# Shaping an antibody interface against ribosomal protein uL23

The starting design is an antibody Fv that meets its target mainly through the heavy-chain loops. The target is large ribosomal subunit protein uL23 from the DPANN group, possibly a single domain of it.

Target sequence: MEPYKVIKNPLSTEKAVRLMESENKLLFVVDQKAGKVEVKEAIEKLFSVKVVKVNILNDVKGRKKAYVKLSHETPAIDVATELGLM

Starting design: VH: EVQLVESGGGVVQPGRSLRLSCAASGFKFSLFAMHWVRQAPGKGLEWVAVILGGGTDTYYADSVKGRFTISRDNSKSTLYLQMNNLRAEDTAVYYCARDNGSLSSSDHFFGFVLDYWGQGTLVTVSS VL: QSVLTQPPSVSAAPGQKVTISCSGSSSNIGANVVSWYQQLPGTAPKLLIYDNSKRASGIPDRFSGSKSGTSATLGITGLQTGDEADYYCGTWDDSLPQAVFGGGTKLTVL

Backbone model:
Amino acid sequence: MEPYKVIKNPLSTEKAVRLMESENKLLFVVDQKAGKVEVKEAIEKLFSVKVVKVNILNDVKGRKKAYVKLSHETPAIDVATELGLM
Amino acid sequence: EVQLVESGGGVVQPGRSLRLSCAASGFKFSLFAMHWVRQAPGKGLEWVAVILGGGTDTYYADSVKGRFTISRDNSKSTLYLQMNNLRAEDTAVYYCARDNGSLSSSDHFFGFVLDYWGQGTLVTVSS
Amino acid sequence: QSVLTQPPSVSAAPGQKVTISCSGSSSNIGANVVSWYQQLPGTAPKLLIYDNSKRASGIPDRFSGSKSGTSATLGITGLQTGDEADYYCGTWDDSLPQAVFGGGTKLTVL
Repeated sequence: MEPYKVIKNPLSTEKAVRLMESENKLLFVVDQKAGKVEVKEAIEKLFSVKVVKVNILNDVKGRKKAYVKLSHETPAIDVATELGLM
Repeated sequence: EVQLVESGGGVVQPGRSLRLSCAASGFKFSLFAMHWVRQAPGKGLEWVAVILGGGTDTYYADSVKGRFTISRDNSKSTLYLQMNNLRAEDTAVYYCARDNGSLSSSDHFFGFVLDYWGQGTLVTVSS
Repeated sequence: QSVLTQPPSVSAAPGQKVTISCSGSSSNIGANVVSWYQQLPGTAPKLLIYDNSKRASGIPDRFSGSKSGTSATLGITGLQTGDEADYYCGTWDDSLPQAVFGGGTKLTVL
């Protein structure tokens, strides 16, 4: 699955920002057919970062969300700042 | 400040090769997809190629497939375009551009958002 | 021919409004967000509009963008002579797969 078809958009809600700061996580909306492995691979291909863990949930709107934990060597807040999400 | 500076353009004969470089500074290069876009004299923009931040995923315009290779060295913050078997129709100003498609808030992450461009390097292919 | 169709030129008087169309298909504009670029004479292009309708940093609110179906539109109000430029739409095409530009539209302010 192409990386740009797996990862739809990042989220920068208040909760998403707290997760960046407290847990070194980025939050993305992802394709409905994407699993943890596809999300990890796509993020690493898109951004050249090391992903430690991915958790996936569906939200109340039916969107599939991925919680992407980065290695501590790559602060999630710094990635978000560089991408202009904050 | 974000800067993109292309180099390596020049005059070459058809069938020869040329390698373009784009030096990036002022941002974390490895987080962004990078593109080459060209413009023949007096003509419109033509997209050439993209390489994703990880350096392994590439896409090309049909007009250059099999002849051009996009690559990057993230440790040097440098984007490359290797151009082989050059033709007269490859004559153009070649721009490098940064893609920040992650700014999209819609359902389309890969939004094709070229937010910074270099000033270009001229390639002239003539006999 | 470009995959995305734009009128070759448009013109209007200072202070007036103009729109520039960009026509595509279900695999490009119908599936993906549209961006718009301004190229002043002798310069590199710059981003005007991204995500269909969001203005890039420093772009005045008299520039606007929209998308409907497989078409996108750039709107410019309060035309100034400094708006004379070439304008390009761009998006991703899922079927190629490739990025694509329109053929460009030359705006003349008379």

The prefixes H: and L: mark the antibody's heavy and light chains, each numbered sequentially, and unprefixed residues belong to the target. All structures and binding effects here are computed estimates that only experiments could confirm.

In CDR-H1, H:Leu31 lies against Phe47, Val79 and Glu82, and H:Phe32 covers Leu83. The CDR-H2 backbone hydrogen-bonds to Lys45 and Leu46. From CDR-H3, H:Asn100 bonds to the Leu83 backbone, while H:Phe109 contacts Ile7, Lys8, Pro10 and Phe47. H:Tyr59, H:Phe110 and L:Trp92 gather around Tyr4.

## 1. H:L103P

With H:L103P, the modelled interaction becomes much weaker. H:Leu103 in CDR-H3 only grazes Leu83 and Gly84, yet the variant has no reliable placement on the target. Proline restricts the backbone and removes its amide hydrogen, so it may disturb the loop's shape. The starting design remains the working design.

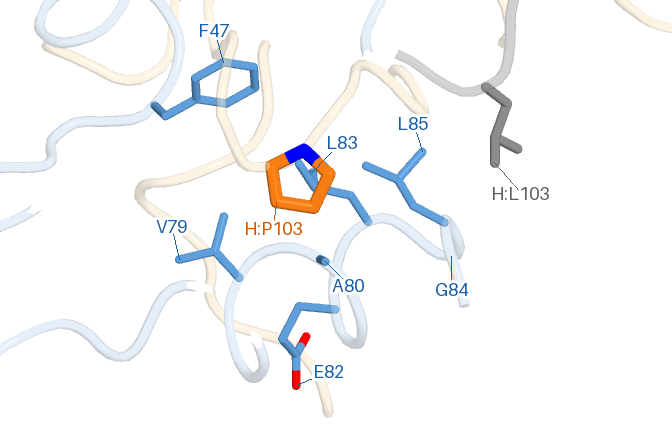
H:L103P overlaid on the earlier pose near Leu83 and Gly84, with the old side chain gray, the new one orange and target residues blue. These views use one predicted model apiece and draw its polar contacts as dashes; the text goes by what most predictions agree on, which may be fewer bonds.

## 2. H:S105T + H:F109Y + L:N32Y

The combination H:S105T + H:F109Y + L:N32Y is superior by the score and becomes the working design. H:Tyr109 leaves the phenylalanine's largely nonpolar site to lie against Lys5, Lys8 and Asp31, hydrogen-bonding to the aspartate. In CDR-L1, L:Tyr32 contacts Tyr4 and bonds to its backbone, where asparagine had no steady partner. H:Thr105 brushes Asn9 as serine did.

Tyrosine offers both a broad ring and a polar tip, which may suit this mixed surface, though this comparison cannot divide the credit.

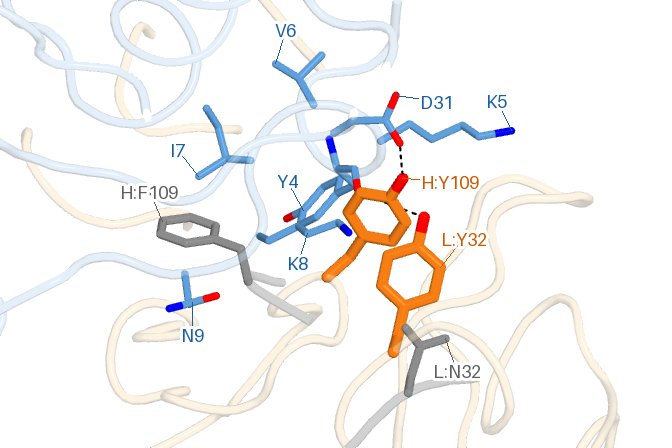
H:F109Y and L:N32Y beside Tyr4, Lys5, Lys8 and Asp31.

## 3. H:F32N

H:F32N is far inferior by the score and is dropped. The phenylalanine ring rests on Leu83, whereas the small, polar asparagine makes no lasting target contact. A salt bridge between H:Asp57 and Lys45 also disappears. Leu83 appears to need a substantial nonpolar partner.

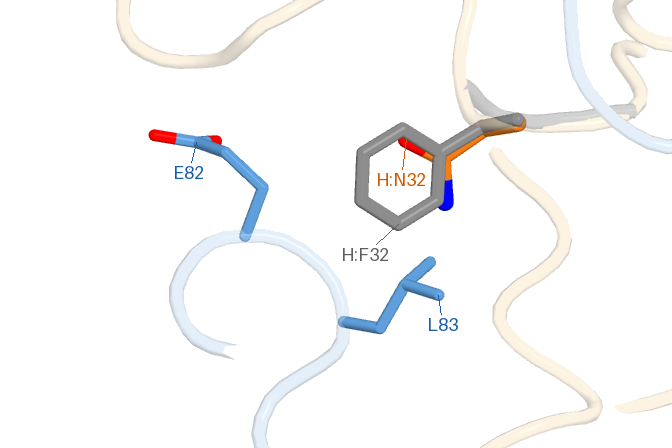
H:F32N next to Glu82 and Leu83.

## 4. H:F32L

After H:F32L, the modelled interaction is much weaker. Leucine only skims Leu83, and the hydrogen bonds from H:Asn100 to Leu83 and from H:Tyr109 to Asp31 are lost. Together with design 3, this suggests that the ring's size and shape matter as well as its hydrophobicity. H:Phe32 stays.

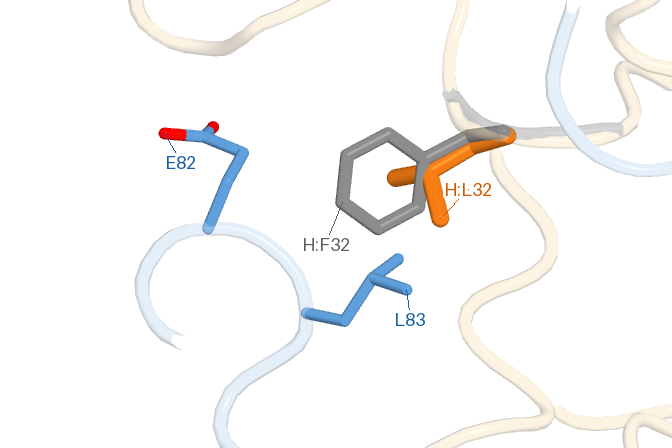
H:F32L alongside Glu82 and Leu83.

## 5. H:G54S

H:G54S strengthens the modelled interaction and joins the working design. Serine preserves glycine's backbone hydrogen bond with Lys45, adds a side-chain bond to that residue's backbone, and contacts Lys45 and Ser48. H:Gly53 also gains a backbone bond with Lys45. A small hydroxyl seems well suited to securing CDR-H2 at this helix end, even though L:Tyr32 loses its bond to Tyr4.

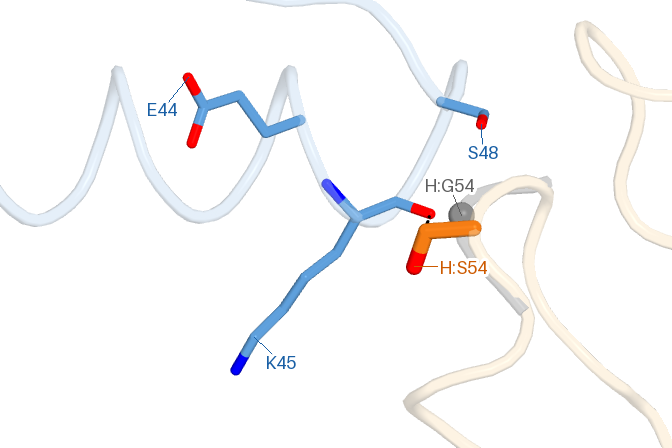
H:G54S near Glu44, Lys45 and Ser48.

## 6. H:L52Q + H:Y109W + L:D94Q

By the score, H:L52Q + H:Y109W + L:D94Q is greatly inferior, and it is set aside. No dependable binding arrangement emerges. Polar glutamine replaces the leucine that contacts Pro3, Tyr4, Lys45 and Leu46. Tryptophan enlarges position H:109 and removes the hydroxyl, while L:Gln94 cannot retain the aspartate's salt bridge with Lys5. Any of these could contribute.

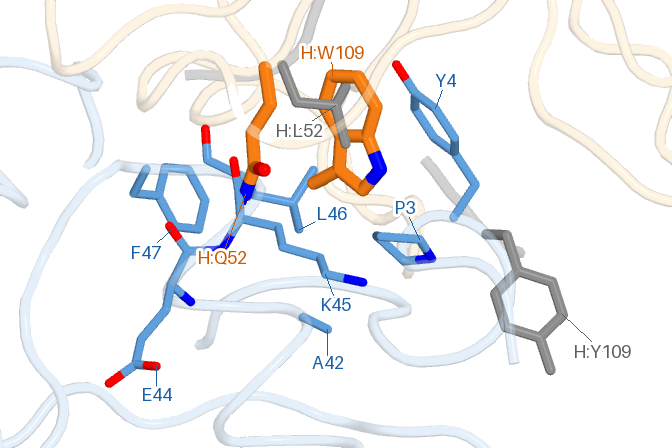
H:Y109W and H:L52Q overlaid on the earlier pose, with Pro3, Tyr4, Lys45, Leu46 and Phe47.

## 7. H:Y109F

Reversing an earlier change with H:Y109F weakens the modelled interaction. The ring still lies against Lys5, Lys8 and Asp31, but the hydrogen bond to Asp31 is gone. A new backbone bond between H:Phe110 and Ile7 apparently does not compensate. This single change isolates the hydroxyl as useful in this setting, and tyrosine is retained.

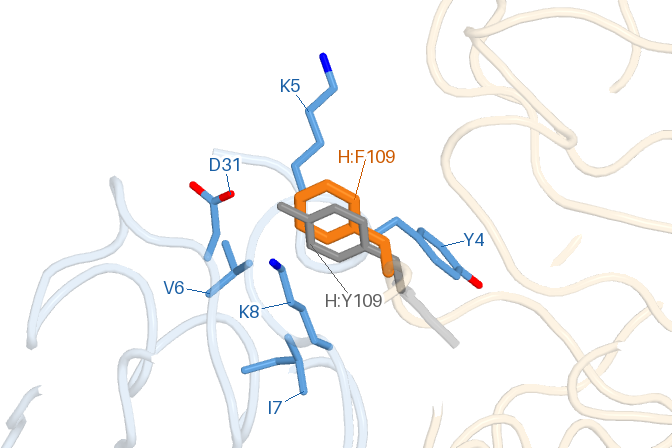
H:Y109F among Lys5, Lys8 and Asp31.

## 8. H:K28R + H:G111D + L:A99G

The modelled interaction weakens sharply with H:K28R + H:G111D + L:A99G, so the working design stands. The antibody shifts, and H:Arg28 loses the lysine's contact and backbone bond with Glu82. H:Asp111 gives up glycine's faint contact with Tyr4, while position L:99 has no steady contact in either form. Adding charge and bulk at a CDR-H3 glycine may alter the loop, but its effect is not isolated.

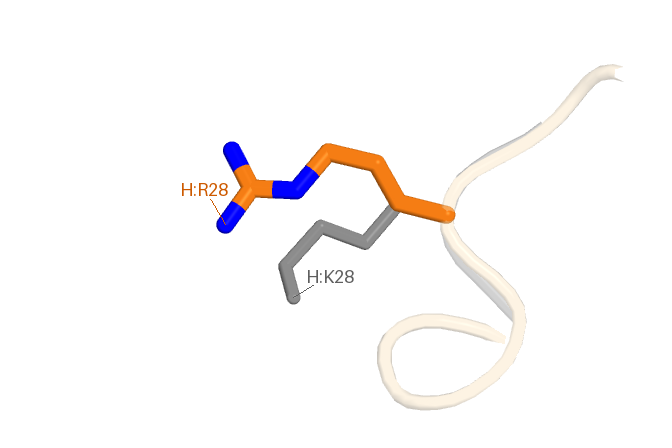
H:K28R with the old binder overlaid on the new pose, where no target residue is close enough to be drawn.

## 9. H:L52Y

H:L52Y proves markedly inferior by the score and is not kept. Tyrosine maintains leucine's contacts with Pro3, Tyr4 and Leu46 but loses Lys45. Elsewhere, H:Tyr59 stops bonding to Glu2, and L:Tyr32 leaves Tyr4. The larger ring may fit poorly here and displace its neighbours.

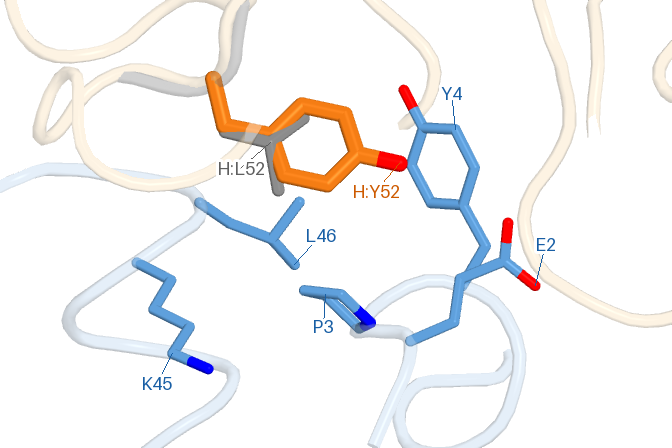
H:L52Y amid Pro3, Tyr4, Lys45 and Leu46.

## 10. H:L52G + H:S102A + H:L103I

H:L52G + H:S102A + H:L103I gives a much weaker modelled interaction and is discarded. Glycine retains only marginal contact with Lys45 and Leu46, and the H:Asp57 salt bridge to Lys45 breaks. H:Ala102 contacts Phe47 where serine met Leu83, and H:Ile103 stays against Gly84. The space vacated by H:Leu52 is a plausible cause, although the CDR-H3 changes may share responsibility.

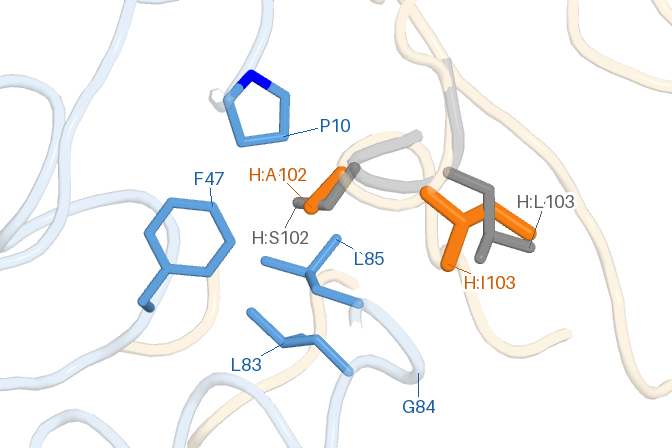
H:S102A and H:L103I near Phe47, Leu83 and Gly84.

## 11. H:V50T + H:N100D + L:Y32S

The design carrying H:V50T + H:N100D + L:Y32S is far inferior by the score and goes no further. Its position on the target is uncertain. H:Asn100 had bonded to the Leu83 backbone, and aspartate lacks the amide that can donate such a bond. Serine removes the L:Tyr32 ring from Tyr4, while threonine adds polarity where H:Val50 lightly met the same residue. These effects cannot be separated.

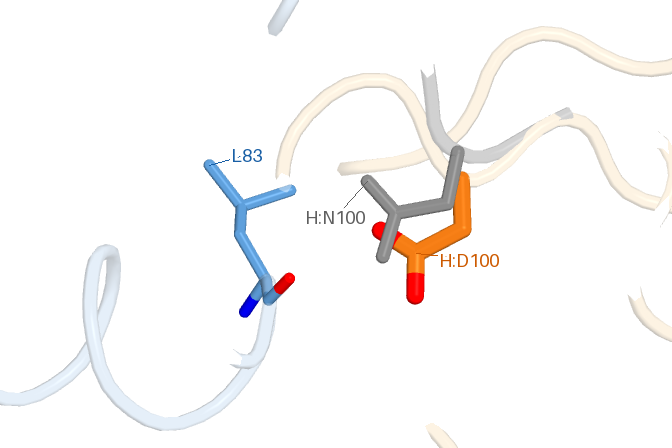
H:N100D overlaid on the earlier pose beside Leu83.

## 12. H:K28R + H:L103V + H:T105A

With H:K28R + H:L103V + H:T105A, the modelled interaction is far weaker, and the working design is unchanged. Arginine preserves the contact and backbone bond with Glu82 this time. H:Val103 trades contact with Gly84 for a glancing approach to Leu83, and H:Ala105 brushes Asn9 as threonine did. Such modest differences do not explain so large a loss.

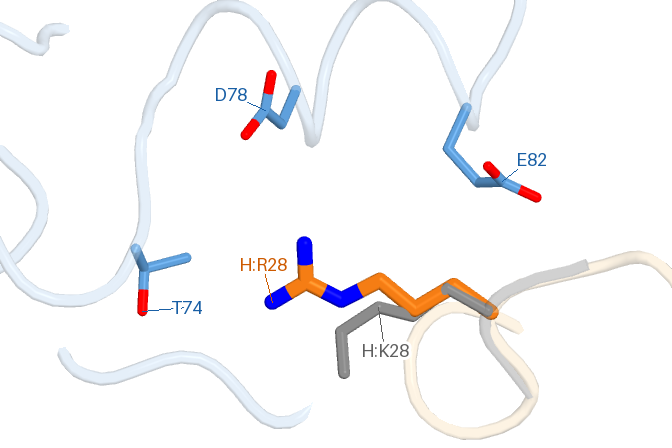
H:K28R near Thr74, Asp78 and Glu82.

## 13. H:D57R + H:N100I + H:Y109S

H:D57R + H:N100I + H:Y109S is heavily inferior by the score and is rejected. The model finds no convincing placement. Arginine could relieve the aspartate's repulsion with Glu2, but it replaces a salt-bridge partner for Lys45 with a like charge. Isoleucine cannot make the side-chain bond to the Leu83 backbone, and serine removes the ring lying against Lys5, Lys8 and Asp31. Several supports probably fail together.

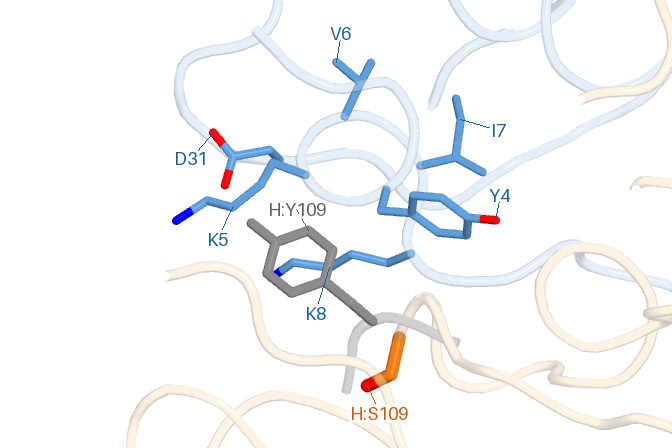
H:Y109S overlaid on the earlier pose near Lys5, Lys8 and Asp31.

## 14. H:A33M + L:P97K + L:A99G

The modelled interaction grows stronger with H:A33M + L:P97K + L:A99G, which becomes the working design. H:Met33 lightly meets Leu46, where alanine grazed Tyr4. In CDR-L3, L:Lys97 just reaches Glu2 and Tyr4, whereas proline had no steady contact, and L:Gly99 stays off the target. H:Phe110 gains contact with Tyr4, while H:Leu52 loses it and H:Tyr109 gives up its bond to Asp31.

A positive charge near Glu2 or a resettling of the loops may help, but the contacts single out no cause.

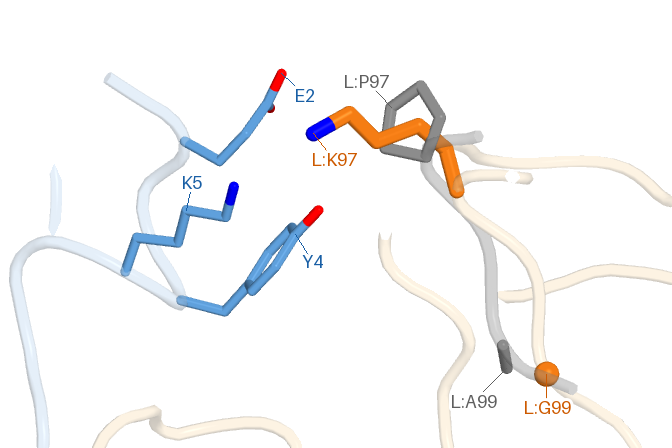
L:P97K and L:A99G with Glu2, Tyr4 and Lys5.

## 15. H:G53L + H:D57F + H:Y59D

Introducing H:G53L + H:D57F + H:Y59D makes the modelled interaction much weaker, and these CDR-H2 changes are dropped. The variant lacks a trustworthy position on the target. Leucine may crowd the spot where glycine's backbone bonds to Lys45 and Leu46. Phenylalanine removes the charge paired with Lys45, and H:Asp59 puts a negative charge where tyrosine bonded to Glu2 and contacted Tyr4.

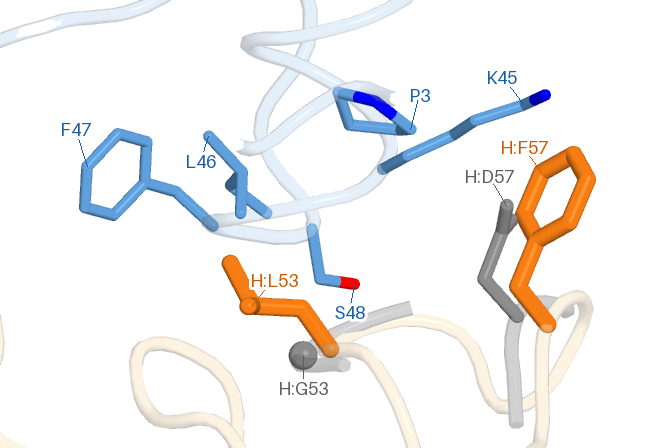
H:D57F and H:G53L overlaid on the earlier pose by Lys45, Leu46 and Phe47.

## 16. H:L31W + H:L52Y + H:T105K

H:L31W + H:L52Y + H:T105K is considerably inferior by the score and is not adopted. H:Trp31 keeps Val79 and Glu82 but exchanges Phe47 for Asp78. H:Lys105 extends threonine's faint Asn9 contact to Ser12 and Leu85. H:Tyr52 adds Lys45 to its Pro3 and Leu46 contacts, yet H:Tyr59 loses its bond to Glu2, as in design 9. The larger side chains may reach further while fitting less well.

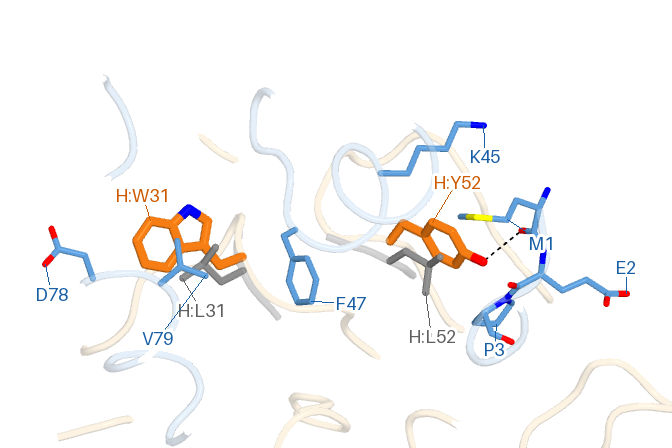
H:L31W and H:L52Y with Pro3, Lys45, Phe47, Asp78 and Val79.

## What this target wants

Design 14 is the best overall and is far superior to the start by the score, with a confidently predicted interface. It carries H:A33M + H:G54S + H:S105T + H:F109Y + L:N32Y + L:P97K + L:A99G.

Final design: VH: EVQLVESGGGVVQPGRSLRLSCAASGFKFSLFMMHWVRQAPGKGLEWVAVILGSGTDTYYADSVKGRFTISRDNSKSTLYLQMNNLRAEDTAVYYCARDNGSLSTSDHYFGFVLDYWGQGTLVTVSS VL: QSVLTQPPSVSAAPGQKVTISCSGSSSNIGAYVVSWYQQLPGTAPKLLIYDNSKRASGIPDRFSGSKSGTSATLGITGLQTGDEADYYCGTWDDSLKQGVFGGGTKLTVL

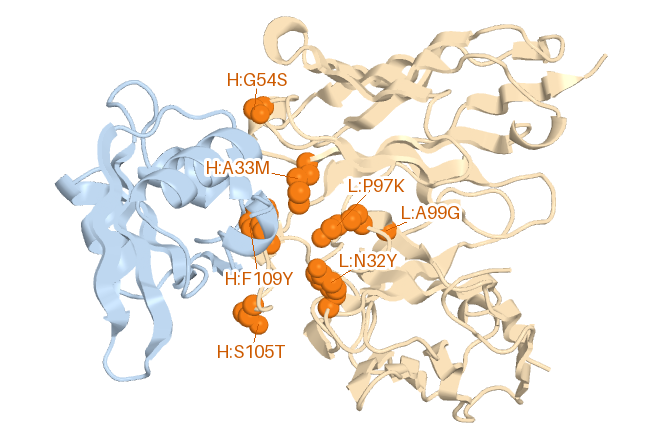
The final complex, with the target pale blue, the binder pale orange and side chains that differ from the start as orange spheres.

The predictions favor closely fitted nonpolar side chains: H:Phe32 on Leu83, H:Leu31 against Phe47 and Val79, and H:Leu52 against Pro3 and Leu46. Around Tyr4 they favor aromatics, namely H:Tyr59, H:Tyr109, H:Phe110 and L:Trp92. In the final model, H:Tyr109 also contacts Ile7, Leu46 and Phe47, and its backbone bonds to Tyr4 and Ile7.

Polar groups secure the edges. Small H:Gly53 and H:Ser54 bond to the backbone around Lys45, H:Asn100 to that of Leu83, and the H:Lys28 backbone to Glu82. Acidic H:Asp57 and L:Asp94 pair with Lys45 and Lys5, respectively.

The clearest changes to avoid, according to the predictions, are leucine or asparagine at H:32, tyrosine at H:52, proline at H:103 and loss of the H:Tyr109 hydroxyl. Removing the salt bridges or the H:Asn100 amide also looks unfavorable, although that evidence comes only from combined changes.